Student: The target is a VRR-NUC domain-containing protein from Oceanospirillales.

Target sequence: MRDREGSEQAAFFNWLRVRHPAVFDMAYHVPNGGSRKGGQKEGARLKAQGVKAGVPDICIAIPRGGYFGLYIEFKATPPHNAVVSVTQKAWLEKLASQGYKSVLCKGFDALKAEVEAYLSLPVTRALRE

Starting binder: MKKRFLAVQKLGESDDLDNFEVFYNGEDPIKKEDLSEKELKLFKKLVKENKSPNEVVVGEIKD

Co-folded model of the target and the binder:
């Protein structure tokens, strides 16, 4: 099957660059760990460098609405039967427990809508001790 | 489930306490009367710190 998820994610970052350039500068993709052709040595090297399975695909490092930032696990547009792994679900829950907004988005339209809603929230500021 | 963060949003320019909403991070606003004594103390600090309706001020609820 074609990589629809990767294509839709690329479209999202291009849309973000055009529509919200300041947000684009604070947004990034977390890759799914090095080349698939690298074998066991490459996998061990990446793990030693801190690469972790199941981290959400997209981060927007802008604090809004009482959240410290937005993490998004991205899946291709329905009706494609996308599966959320146990590891991916655990990451969403861990991030939420730390004060981030962590969400699953299925498809480009849902991703745009989520980001627009998040950016409409007021700026988060931490209590100065 | 333990709540880790308390947040306060100023709703407008007035500093009256009624002009502030309080909520646990990621949840709907709650009634101020429902705050524990520890949470109420934190709420007062958050209100003092929050000077703009364009901000939400967040503090950690400590044991």
């Amino acid at each position: 099957m074609r990589d629809r998820e990767g294509s839709e994610q690329a479209a999202f970052f291009n849309w973000l660059r055009v529509r919200h350039p300041a947000v684009f500068d604070m947004a990034y993709h977390v890759p799914n760990g090095g080349s698939r052709k690298g074998g066991q040595k490459e996998g061990a090297r990446l793990k030693a460098q801190g690469v972790k399975a199941g981290v959400p695909d997209i981060c927007i490092a802008i604090p809004r609405g009482g959240y410290f930032g937005l993490y998004i696990e991205f899946k291709a547009t329905p009706p494609h039967n996308a599966v959320v792994s146990v590891t991916q679900k655990a990451w969403l829950e861990k991030l939420a427990s730390q004060g981030y907004k962590s969400v699953l988005c299925k498809g480009f339209d849902a991703l745009k809508a989520e980001v627009e809603a998040y950016l409409s929230l007021p700026v988060t500021r931490a209590l100065r001790e | 489930m333990k709540k880790r963060f308390l947040a306060v949003q100023k709703l407008g320019e007035s500093d009256d306490l009624d002009n502030f909403e309080v909520f646990y991070n990621g949840e709907d606003p709650i009634k101020k009367e429902d705050l524990s004594e520890k949470e109420l103390k934190l709420f007062k600090k958050l209100v003092k710190e929050n000077k703009s309706p364009n901000e939400v001020v967040v503090g950690e609820i400590k044991d």

All structures, and all verdicts on whether a change strengthens, weakens or preserves binding, are computed rather than measured.

How do E to S at position 49 and N to G at position 54 affect the binder?

Tutor: They likely improve binding, and this variant becomes the incumbent. In the binder's helix, S49 replaces a salt bridge to the target's R125 with a hydrogen bond, keeping the backbone bond. G54 gives up backbone pairing with the target's V123, which the binder's E55 now packs against. The smaller residues may let the chains settle together differently, but neither can be credited alone.

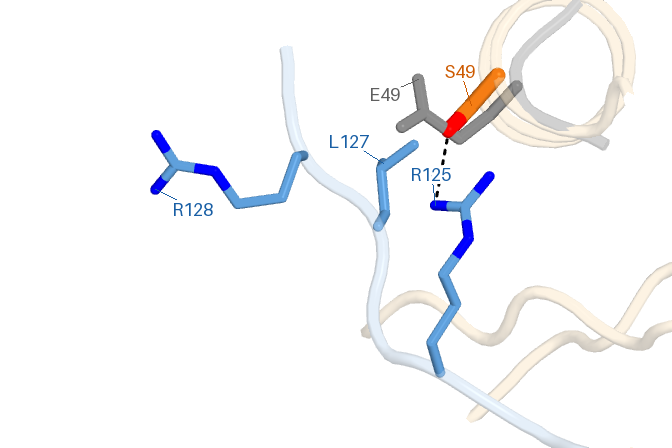
E to S at position 49 beside target R125, L127 and R128, with the old side chain gray, the new one orange and target residues blue. In every panel, a dashed line is a polar contact in that particular model; some don't hold up in repeat predictions, and the text doesn't count them.

Student: Any benefit from F to R at position 5 with V to T at position 56?

Tutor: None; they are a large predicted liability, leaving no reliable bound structure. F5 lay against the target's F68 and G99, while V56 packed on its P122 and T124 and paired with its backbone. Both changes put polar groups into close packing, which is probably costly.

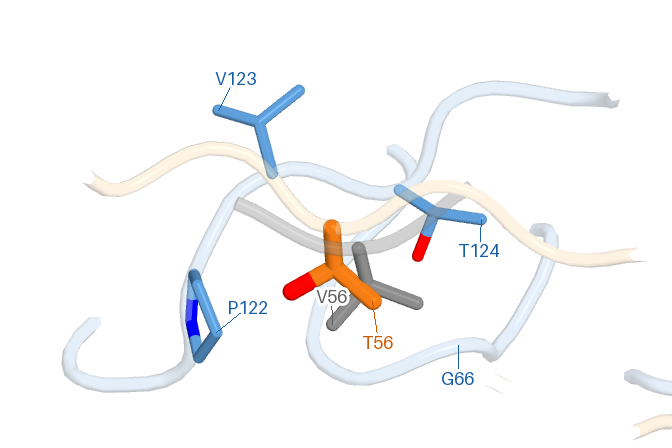
V to T at position 56, with target G66, P122, V123 and T124.

Student: Are S to F at position 49 and V to K at position 57 likely to be harmful?

Tutor: Yes, likely very harmful, and the placement becomes uncertain. Phenylalanine cannot make serine's side-chain hydrogen bond to the target's R125. V57 packed against that arginine and L127, so lysine may bring like charges together.

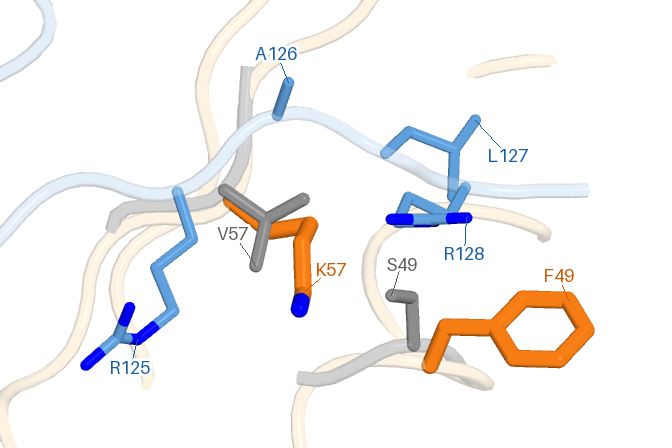
V to K at position 57 and S to F at position 49, near target R125 through R128.

Student: Is it bad news to change F to N at position 5, L to W at position 46 and E to D at position 55?

Tutor: Yes, very bad news in the prediction, with no dependable complex. Asparagine removes the ring that met the target's F68, tryptophan may crowd its L127, and aspartate has less reach toward its V123. Any of these could be responsible.

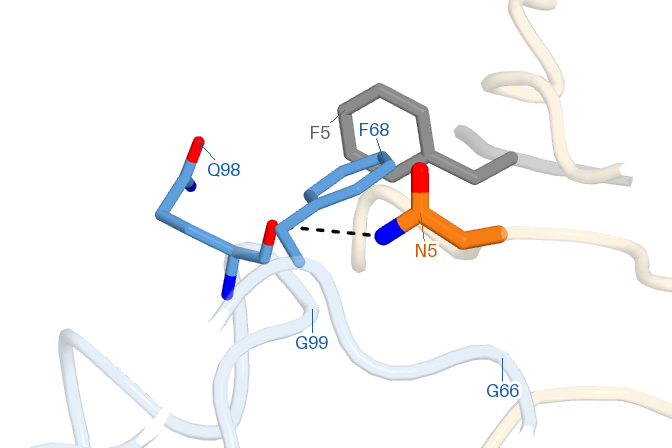
F to N at position 5, facing target F68, Q98 and G99.

Student: What do you estimate for F to L at position 5, K to N at position 45 and V to A at position 57?

Tutor: They likely impair binding severely, and no clear arrangement emerges. K45 only grazed the target's L127, so I suspect the lost bulk of F5 against target F68, or of V57 against target R125 and L127.

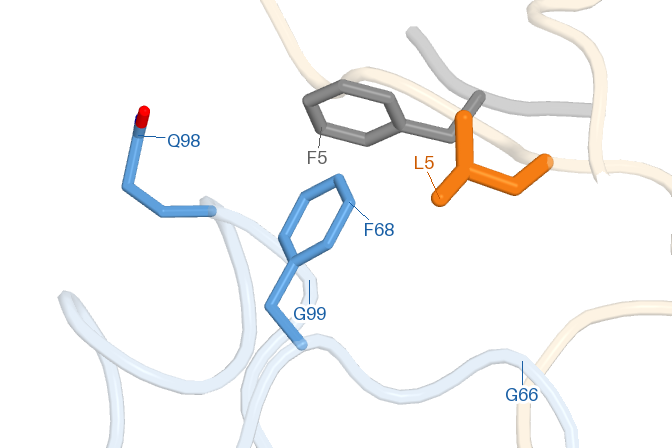
F to L at position 5, facing target F68, Q98 and G99.

Student: Anything to gain from L to W at position 42, V to L at position 56 and V to A at position 57?

Tutor: No, a large loss is predicted, without a trustworthy docking. L42 hardly reached the target's L127, but both valines sit in the strand that pairs with the target. Valine's branched shape favors strands, so even nonpolar replacements may weaken that pairing.

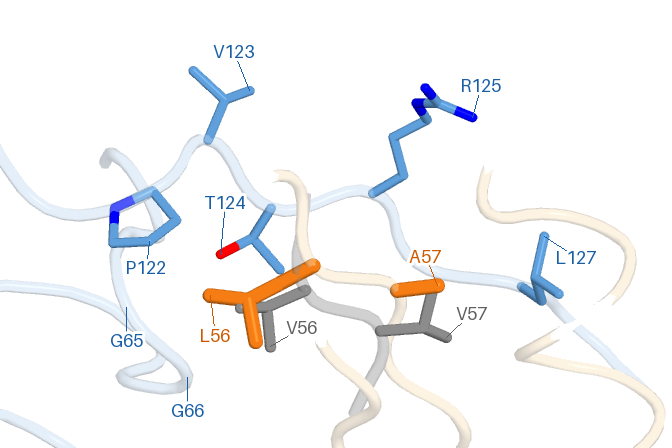
V to L at position 56 and V to A at position 57, along target P122 through R125 and L127.

Student: Would Q to T at position 9, N to T at position 25 and E to K at position 33 do harm?

Tutor: No, they are likely beneficial, and this is the new incumbent. In a binder loop, T25 keeps the hydrogen bond to the target's G66 backbone and trades contact with G99 for packing on G66 and Y67. T9 loses contact with the target's P122, and position 33 makes no lasting contact either way. Threonine's methyl group may suit the target loop, though its effect isn't isolated.

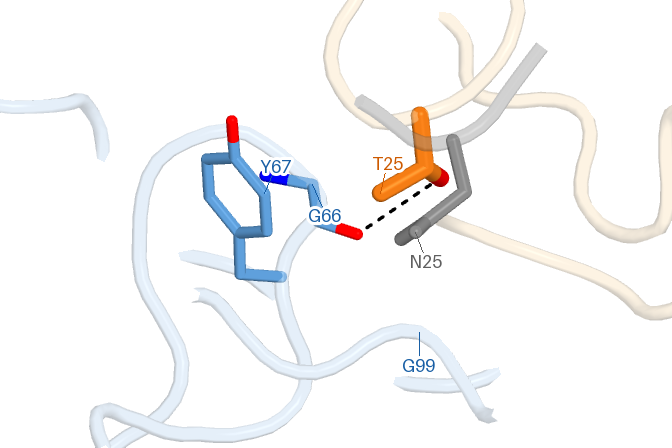
N to T at position 25, beside target G66, Y67 and G99.

Student: Are K to Y at position 45 and K to L at position 51 bad news?

Tutor: Yes, predicted binding falls sharply and the binder has no convincing placement. In the incumbent, K45 forms a salt bridge with the target's E129, which tyrosine cannot keep. K51 has no steady contact, so any effect there may be indirect.

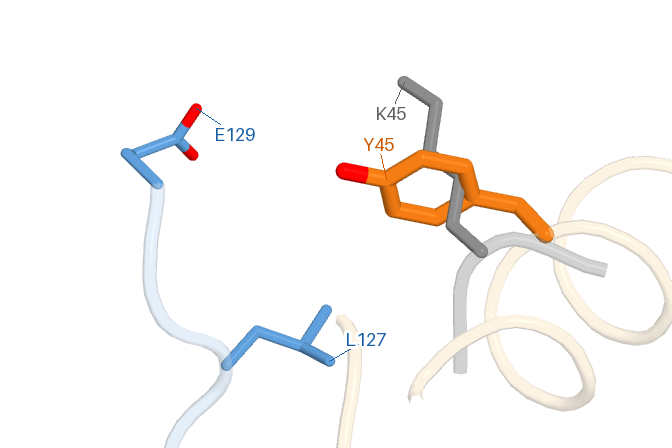
K to Y at position 45, near target L127 and E129.

Student: How would you judge L to K at position 46, N to Q at position 50 and E to D at position 55?

Tutor: They likely impair binding greatly, leaving the complex unresolved. Lysine puts a charge where L46 covered the target's hydrophobic L127, and aspartate again shortens the side chain lying on its V123. N50 only brushed the target's R125, making it a weaker suspect.

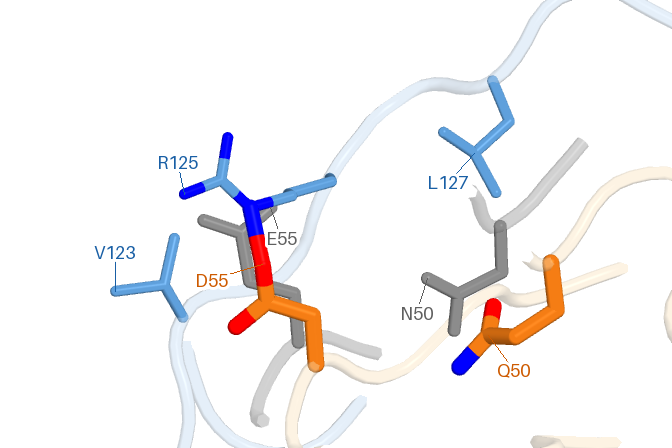
E to D at position 55 and N to Q at position 50, near target V123, R125 and L127.

Student: Any benefit from L to V at position 46 and E to A at position 55?

Tutor: None; they are a predicted liability, though a more moderate one. V46 still packs on the target's L127, but A55 scarcely reaches its V123, and the binder's F23 leaves target G65 and G66. Glutamate's length may matter for packing.

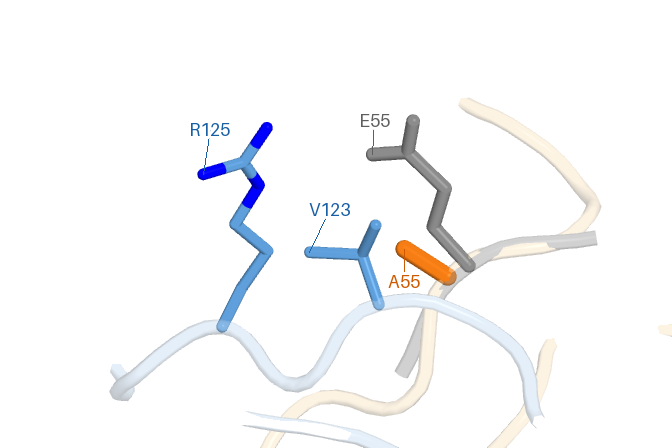
E to A at position 55, beside target V123 and R125.

Student: Are K to L at position 51 and E to N at position 55 likely to hurt?

Tutor: Yes, likely a great deal. N55 still packs on the target's V123 and L51 just reaches its R125, while the binder's F23 again loses the target glycines. Those contacts don't explain so large a drop. Losing the negative charge near R125 might contribute, but charge alone didn't rescue the aspartate variants.

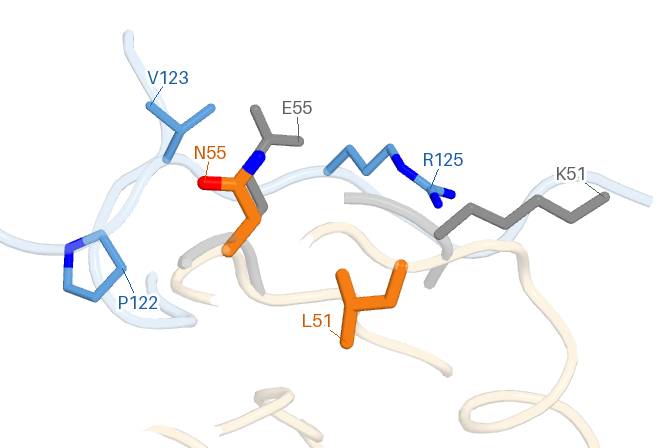
E to N at position 55 and K to L at position 51, near target P122, V123 and R125.

Student: Good or bad news for F to R at position 5, T to N at position 25 and V to T at position 56?

Tutor: Very bad news, computationally, with no credible bound structure. Position 25 reverts, giving up the threonine that packed on the target's Y67. The other changes already fared badly without that reversion, so polarity against target F68 and P122 remains a plausible cause.

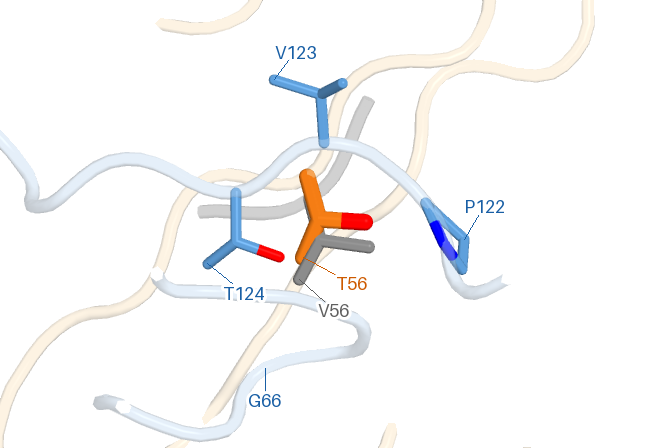
V to T at position 56, with target G66, P122, V123 and T124.

Student: What is your estimate for F to L at position 5 with G to S at position 59?

Tutor: They likely impair binding substantially. L5 keeps the target's F68 and G99 but loses Q98. S59 now packs on target L127, and the binder's K3 gains a backbone bond to target S97. Leucine may fill the site less well than a flat ring, or serine may be too polar for L127.

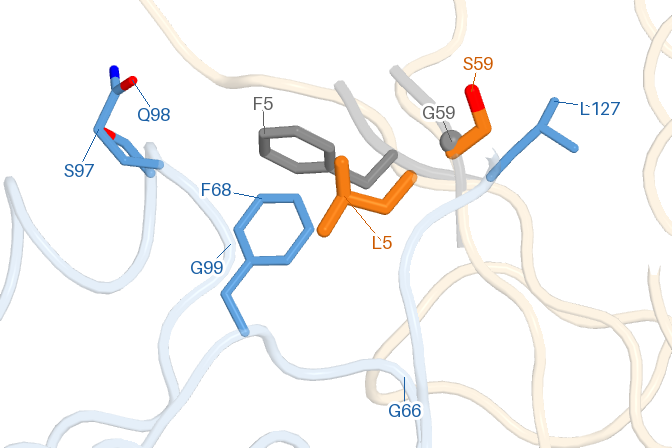
F to L at position 5 and G to S at position 59, with target F68, Q98, G99 and L127.

Student: Any benefit from D to P at position 28 and G to A at position 59?

Tutor: Yes, a predicted benefit, making this the incumbent. A59 packs on the target's L127, which glycine hardly touched, and the binder's M1 and K3 gain hydrogen bonds to target Q98. K3 also pairs with target S97, though that appeared in the previous variant too. P28 has no steady contact but may stiffen its loop, so the credit can't be assigned.

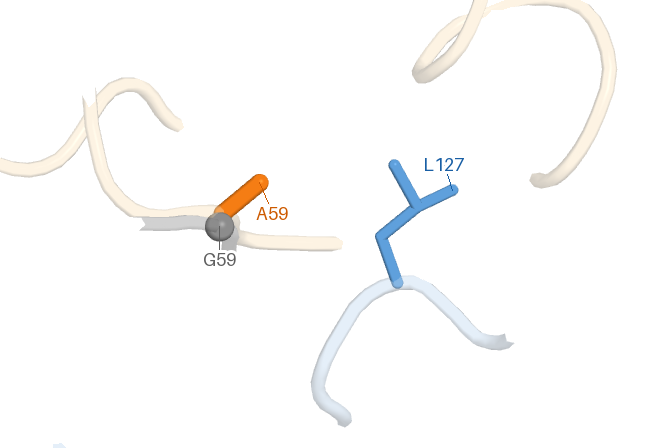
G to A at position 59, against target L127.

Student: Would K to Y at position 3 and S to L at position 49 be harmful?

Tutor: Yes, likely very harmful. Y3 keeps the backbone pairing with the target's S97 but loses the hydrogen bond to Q98. L49 gains packing on target L127 but loses serine's bond to R125, and the binder's V57 slips off L127. Added bulk seems a poor trade for those polar contacts.

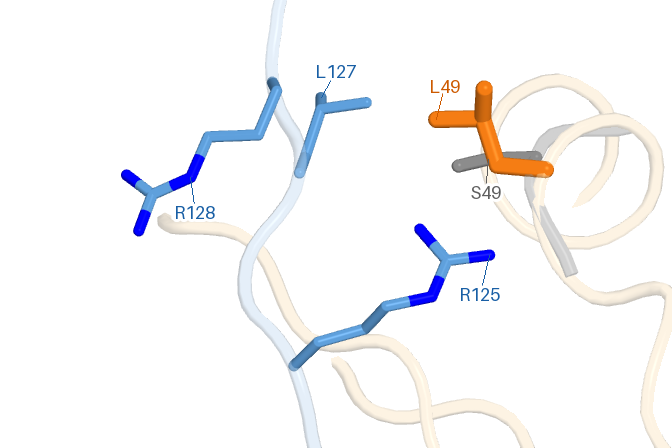
S to L at position 49, beside target R125, L127 and R128.

Student: Are F to L at position 23 and G to V at position 26 bad news?

Tutor: Yes, the predicted loss is large. L23 still rests on the target's G65 and V26 only skims G66, but the binder's T25 loses its hydrogen bond to G66. Glycine may allow a loop shape that valine cannot adopt.

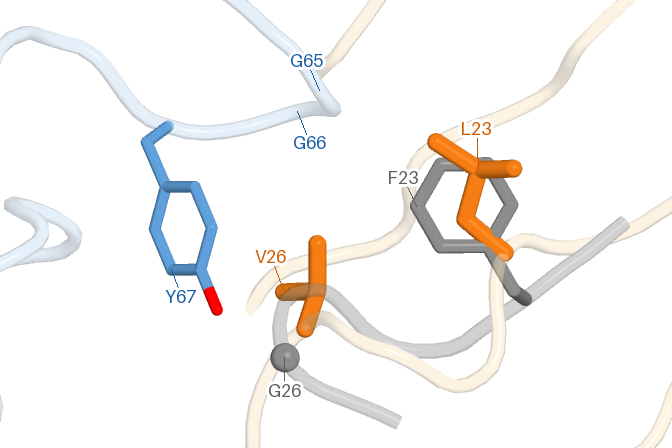
F to L at position 23 and G to V at position 26, near target G65, G66 and Y67.

Student: How do you rate V to T at position 57 with A to R at position 59?

Tutor: They likely impair binding severely, and the binder's position becomes uncertain. Both original residues packed on the target's L127. A hydroxyl and a long, charged side chain probably suit that greasy surface poorly.

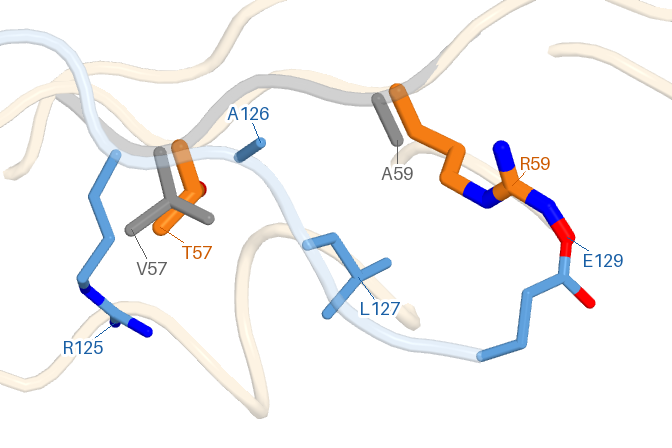
A to R at position 59 and V to T at position 57, near target R125, A126, L127 and E129.

Student: Which design comes out best, and what does this target want?

Tutor: The incumbent, with a confidently modelled interface and far better predicted binding than the start. It carries Q to T at position 9, N to T at 25, D to P at 28, E to K at 33, E to S at 49, N to G at 54 and G to A at 59.

Final binder: MKKRFLAVTKLGESDDLDNFEVFYTGEPPIKKKDLSEKELKLFKKLVKSNKSPGEVVVAEIKD

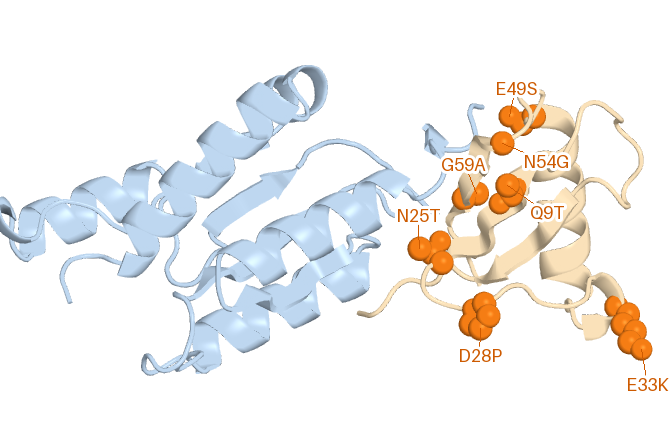
The final complex, with the target pale blue, the binder pale orange and side chains that differ from the start as orange spheres.

The predictions favor a binder strand paired with the target's backbone from V123 to L127, with valines at 56 through 58 and E55 against target V123. Around target L127, they favor the nonpolar L46 and a small A59, with a compact hydrogen-bonding S49 beside target R125. The aromatic F5 covers target F68, Q98 and G99, while K3 bonds to target S97 and Q98. The binder's F23 and T25 hold the target loop from G65 to Y67, with G26 perhaps shaping their approach.

They disfavor polar or charged replacements at binder positions 5, 46, 56, 57 and 59, resizing the strand valines, large hydrophobic residues at 49, and replacing E55 or the lysines at 45 and 51. Every variant combines changes, so each single-position preference remains an inference.